The target is the sporulation inhibitor of replication protein SirA, from Salipaludibacillus.

Target sequence: MRNYEIVLIEEEVAHMYHGMEKKLFHLFKENNCSQGVLKAITTNQIEYITKPYSRENLDHYIHQFFFHNKAYSYSKYEHTLYDRRENSYAKLEMHPDKMILTAEGAIDAETRFFEVLRSFHSYFLAINYEENKYGWLKPIRVVNFMQDK

Starting minibinder sequence: NGKRKVSRRDMIELIFTYIYLRLEIQERYPELSEEEVVELARKKLEKVIEDNGLDVTVEEVLEE

All structures and binding outcomes described here are computed by a model, and none has been measured.

The first design makes the change F16E in the binder's first helix, and the model finds it less likely to bind than the starting sequence, which remains the reference. The phenylalanine sits among the target's Y17, K23, L24 and I49. The glutamate design cannot be placed reliably, but burying a charge in such largely nonpolar surroundings is probably costly.

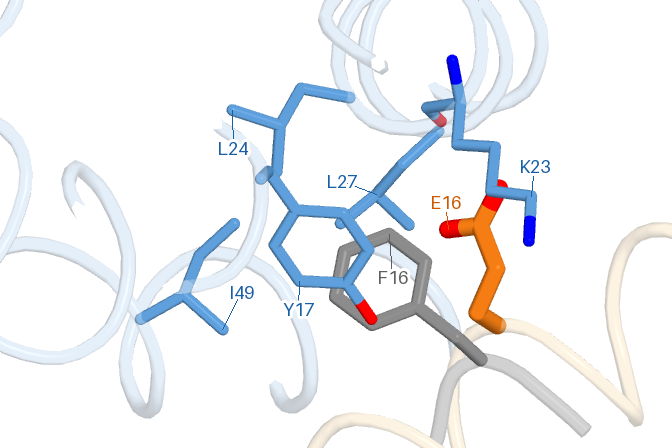
F16E, with the old side chain in gray, the new in orange, and target residues Y17, K23, L24, L27 and I49 in blue. Dashes in these pictures mark polar contacts in a single prediction; the text follows the consensus of the predictions, so the two can differ.

R22P, in the same helix, lowers the predicted chance of binding. The arginine forms a salt bridge with target E30 and leans on target L38. No trustworthy complex emerges with proline, which cannot make that bridge and may also distort the helix.

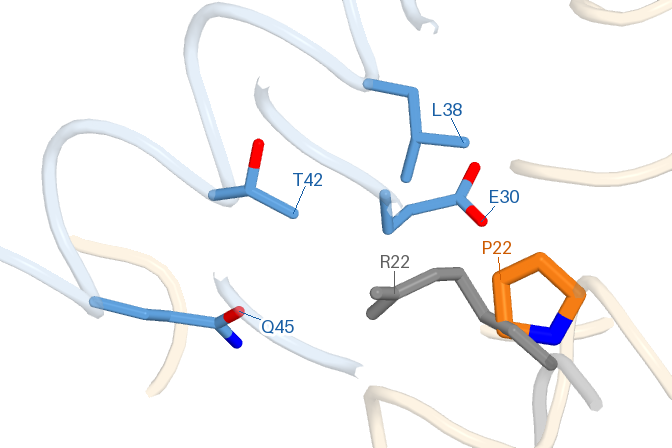
R22P beside target residues E30, L38, T42 and Q45.

With I15M, the modelled likelihood of binding stays about the same, so the reference stands. Methionine meets the target's Q45 and Y48 just as isoleucine does, suggesting that either hydrophobic side chain serves here. Binder Y18 loses its contact with target I41 at no apparent cost.

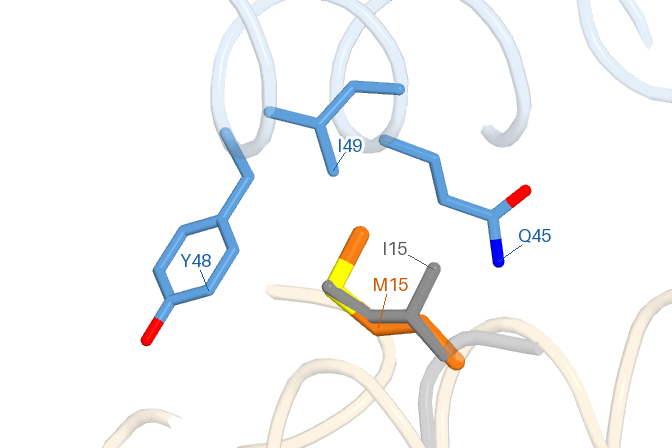
I15M with target residues Q45, Y48 and I49.

F16Q gives a design that is less likely to bind, by the model. Its position on the target is uncertain, so no new contacts can be read. Glutamine is uncharged, but its polar amide is presumably a poor substitute for a ring against target L24 and I49.

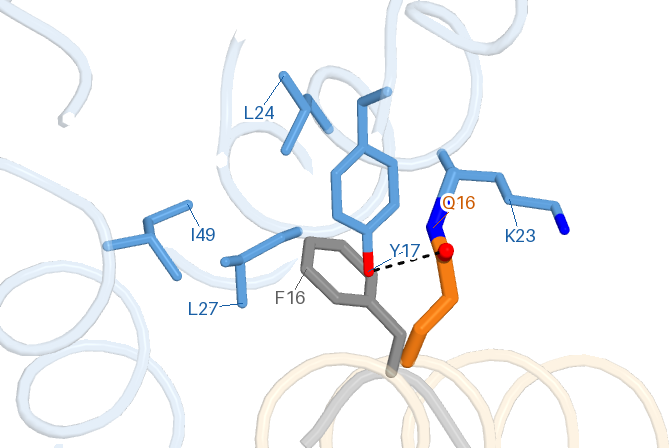
F16Q among target residues Y17, K23, L24, L27 and I49.

V38Y, in the second helix, leaves predicted binding about as likely as before and is not kept. Valine touches the target's L38 and I41, while tyrosine touches its V37 and I41, and binder Y18 again parts from I41. The larger side chain appears merely to trade one hydrophobic contact for another.

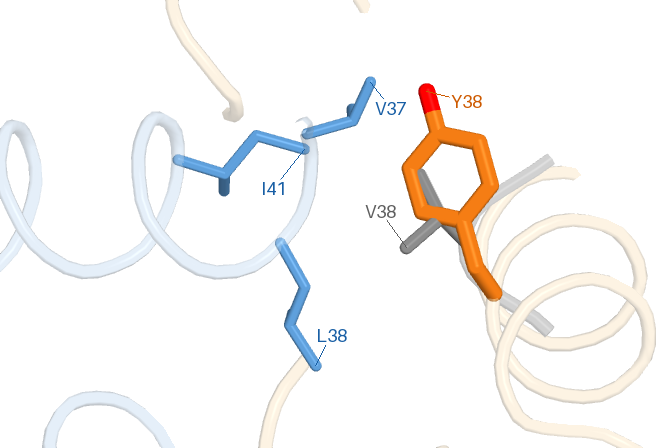
V38Y next to target residues V37, L38 and I41.

Back in the first helix, I12L is about as likely to bind as the reference in the model, and isoleucine stays. Both side chains lie against the target's V13, M16 and Y48. Leucine adds target E12 and exchanges packing against target Y17 for a backbone hydrogen bond, an apparently even trade.

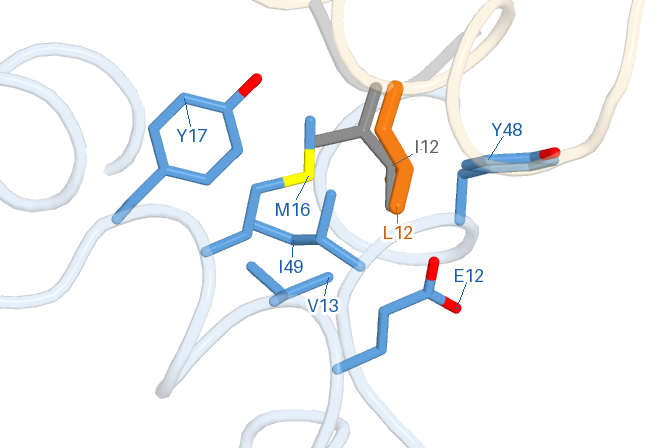
I12L surrounded by target residues E12, V13, M16, Y17, Y48 and I49.

I12S makes binding less likely, according to the model. The serine design has no dependable placement. A small polar side chain probably cannot cover the target patch of V13, M16, Y17 and Y48 as isoleucine or leucine can.

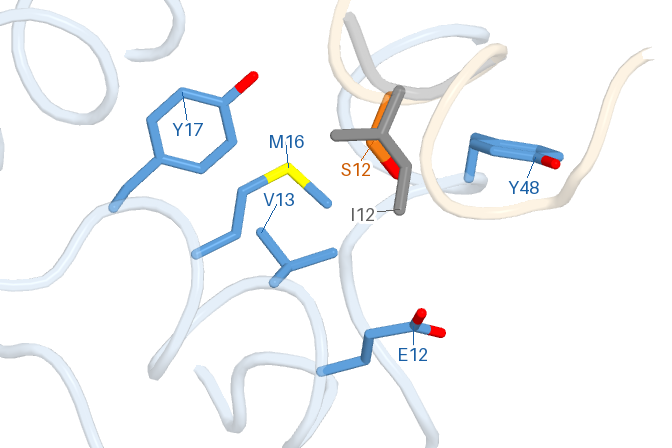
I12S with target residues E12, V13, M16, Y17 and Y48.

The model rates Y20D, also in the first helix, far more likely to bind. Tyrosine only rests against target K23, whereas aspartate forms a salt bridge with it. Pairing the lysine's positive charge with a negative one is the likely source of the gain. This design becomes the reference.

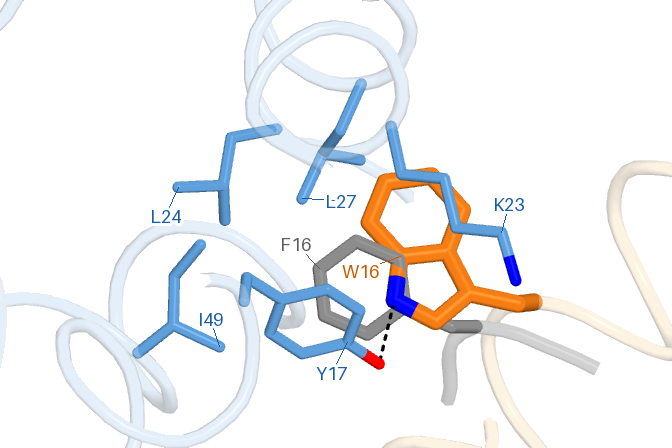
Y20D beside target residue K23.

On that background, F16V is predicted to be much less likely to bind. Valine still meets target Y17 and K23 but no longer reaches L24 or I49, so being hydrophobic seems insufficient without size. Binder D20 gains packing against K23, but binder Y18, V38 and L62 lose contacts with target I41, V37 and N44, respectively.

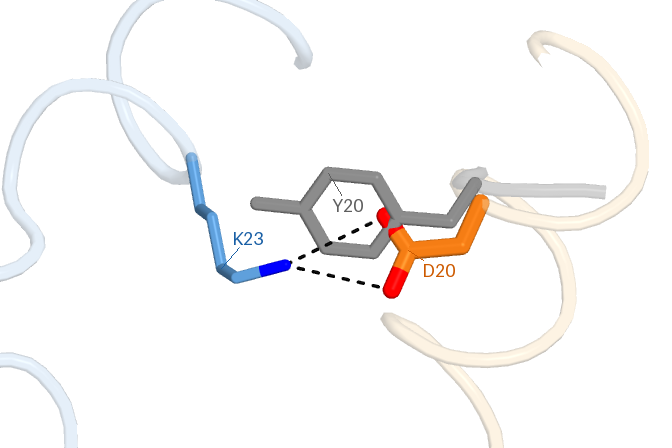
F16V among target residues Y17, K23, L24, L27 and I49.

L23V, in the first helix, makes little difference to the computed chance of binding and is set aside. Leucine and valine both contact target H26, so the shorter side chain seems adequate here. The contact between binder Y18 and target I41 disappears once more.

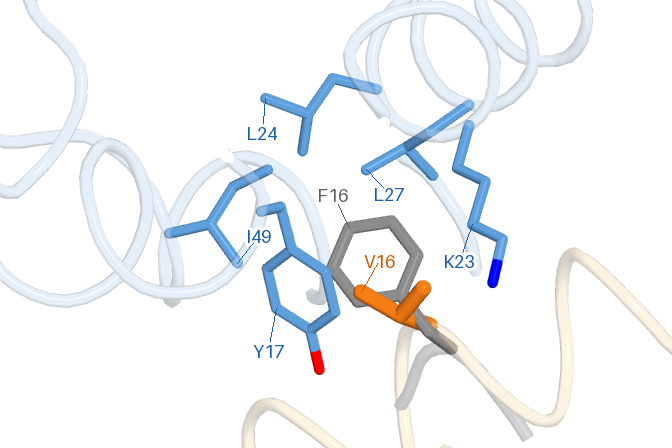
L23V next to target residue H26.

F16Q, now made alongside D20, leaves the design far less likely to bind in the model. Of the ring's target partners, glutamine retains only Y17, giving up K23, L24 and I49. Binder I12 also loses touch with Y17, which suggests that the phenylalanine helps seat its neighbour.

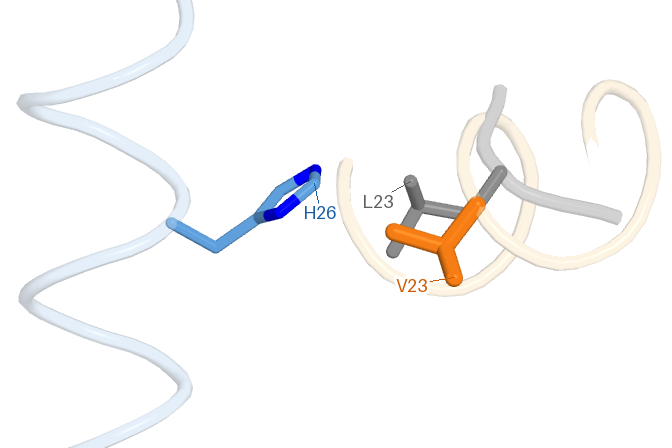
L23V next to target residue H26.

Correction-free reading of the position continues with the next change.

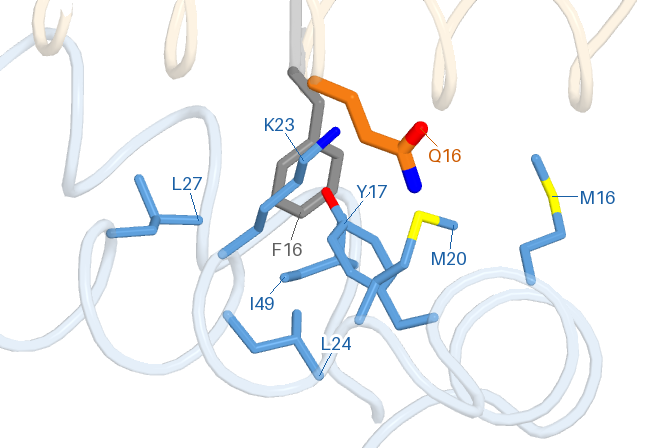
F16Q with target residues M16, Y17, M20, K23, L24, L27 and I49.

R9L, early in the first helix, reduces the predicted likelihood of binding. Leucine keeps arginine's contact with target M16 and adds one with target E12, while binder Y18 leaves target I41. These contacts do not explain the decline, though a positive charge may be useful near the acidic E12.

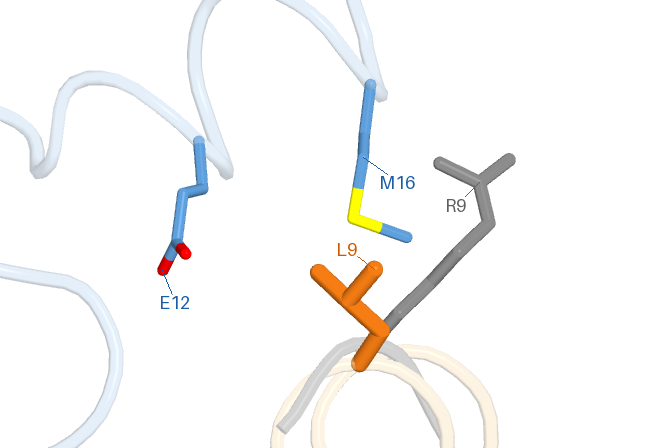
R9L beside target residues E12 and M16.

E64P, in the loop that ends the binder, is more likely to bind, by the model. Glutamate only grazes target N44, but proline settles against N44, Q45 and Y48, and binder V61 gains a backbone hydrogen bond to target Q45. The rigid ring may hold the tail in place, outweighing the contacts that binder Y18, V38 and L62 lose with target I41, V37 and N44. The reference now carries Y20D and E64P.

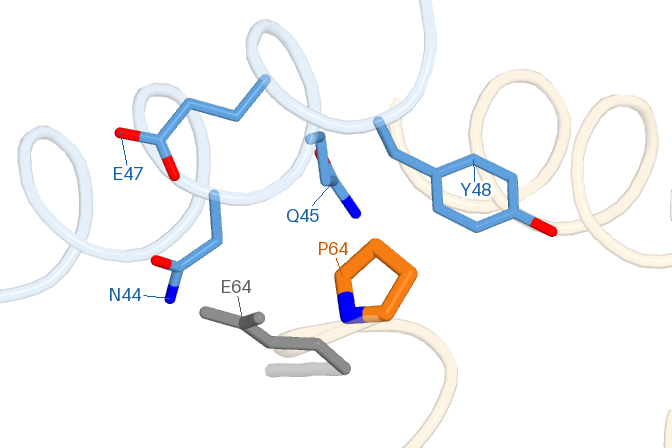
E64P with target residues N44, Q45, E47 and Y48.

With F16Y, the model judges binding less likely. Tyrosine keeps the target's Y17, K23 and L24, but contacts L27 instead of I49. Its added hydroxyl may be awkward to accommodate in this mostly nonpolar site, shifting the ring.

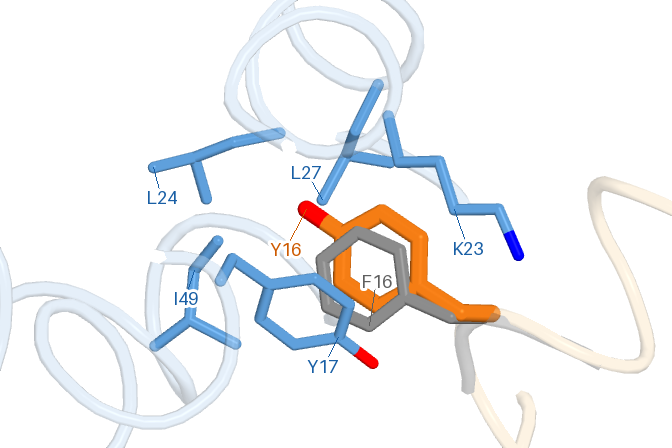
F16Y among target residues Y17, K23, L24, L27 and I49.

F16N also lowers the modelled chance of binding. Asparagine touches target Y17 and hydrogen bonds to both it and K23, but misses L24 and I49, while binder I12 loses target Y48. The new polar bonds apparently do not repay the lost hydrophobic packing.

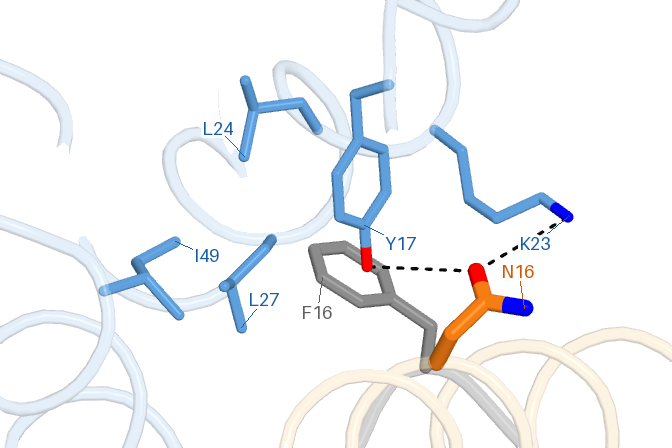
F16N with target residues Y17, K23, L24, L27 and I49.

Q26I, late in the first helix, is predicted to be about as likely to bind as the reference, which is retained. Glutamine makes only marginal contact with target E30, and isoleucine has no consistent partner. The position seems too peripheral for this change to matter.

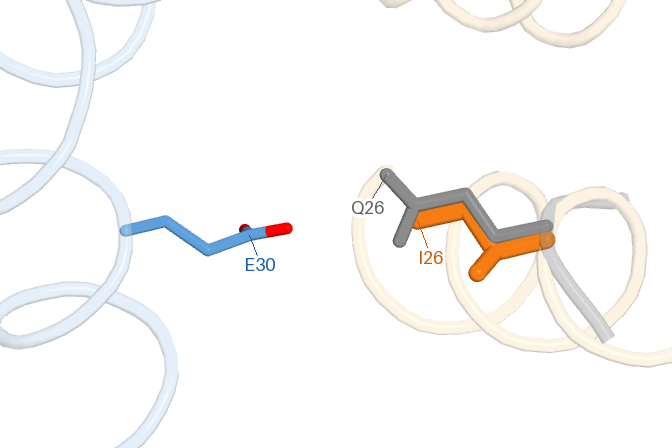
Q26I near target residue E30.

P64W makes binding far less likely in the model. Tryptophan just brushes target N44, abandoning proline's contacts with Q45 and Y48, and binder V61 loses its backbone hydrogen bond to Q45. Binder Y18 regains target I41, but that does not compensate. As with glutamate, the tail seems to miss proline's compact, constrained shape.

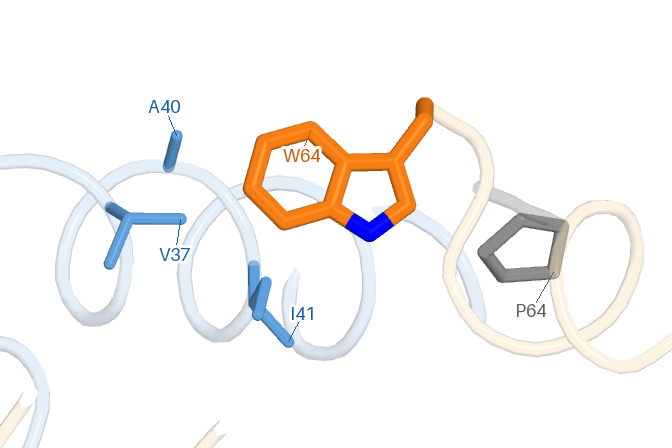
P64W, with the old binder laid onto the new pose and target residues V37, A40 and I41 shown.

E63Y, in the same loop, raises the predicted likelihood of binding and is kept. Where glutamate scarcely reaches target N44, tyrosine lies against A40, I41 and N44, plausibly covering nonpolar surface that suits a ring better than a carboxylate. Elsewhere, binder E13 gains a contact with target M16.

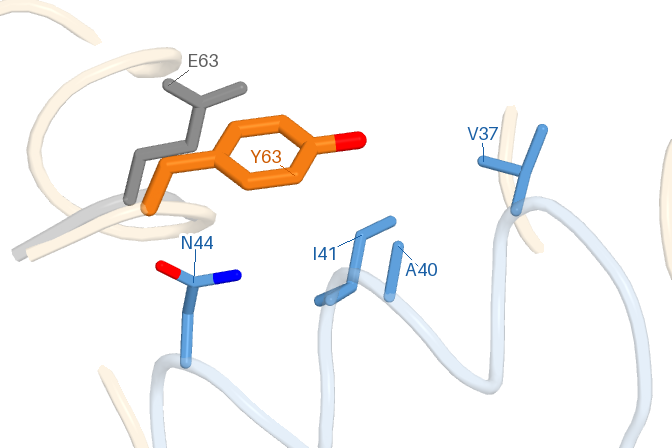
E63Y beside target residues V37, A40, I41 and N44.

The best design of the series combines Y20D, E63Y and E64P, and by the model it is far more likely to bind than the start.

Final sequence: NGKRKVSRRDMIELIFTYIDLRLEIQERYPELSEEEVVELARKKLEKVIEDNGLDVTVEEVLYP

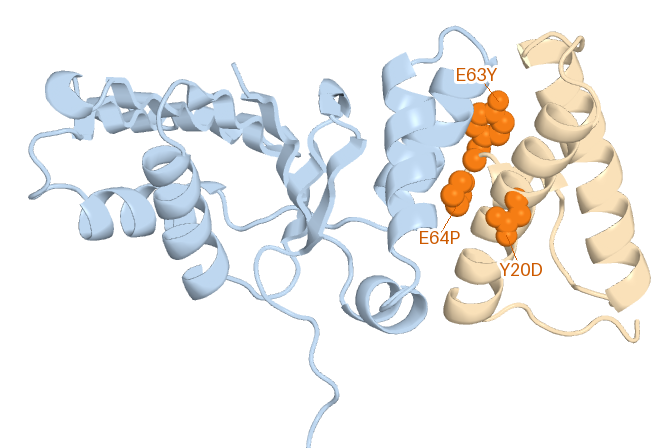
The whole final complex, with the target in pale blue, the binder in pale orange and the side chains that differ from the start as orange spheres.

Against SirA, the predictions favor a first helix that presents a hydrophobic face built from M11, I12, I15, F16 and I19. Binder position 16 is the most clearly selective: phenylalanine, set among target Y17, K23, L24 and I49, outperforms every charged, polar, smaller or larger replacement tried. That includes F16W, which, made on the starting sequence, is predicted less likely to bind and cannot be placed reliably, perhaps because its larger ring crowds the site. Binder position 12 accepts isoleucine or leucine but fares worse with serine, and position 15 accepts isoleucine or methionine.

Around that face, the predictions favor complementary charges, with binder D20 opposite target K23, binder R22 opposite target E30, and binder R8 paired with target E10 and E12, although R8 is never varied. At the tail, they favor tyrosine at 63 against target A40, I41 and N44, and proline at 64 against target N44, Q45 and Y48. The changes tried at binder positions 23, 26 and 38 offer little. Those to avoid are replacements of F16, serine at 12, leucine at 9, proline within the helix at 22 and tryptophan at 64.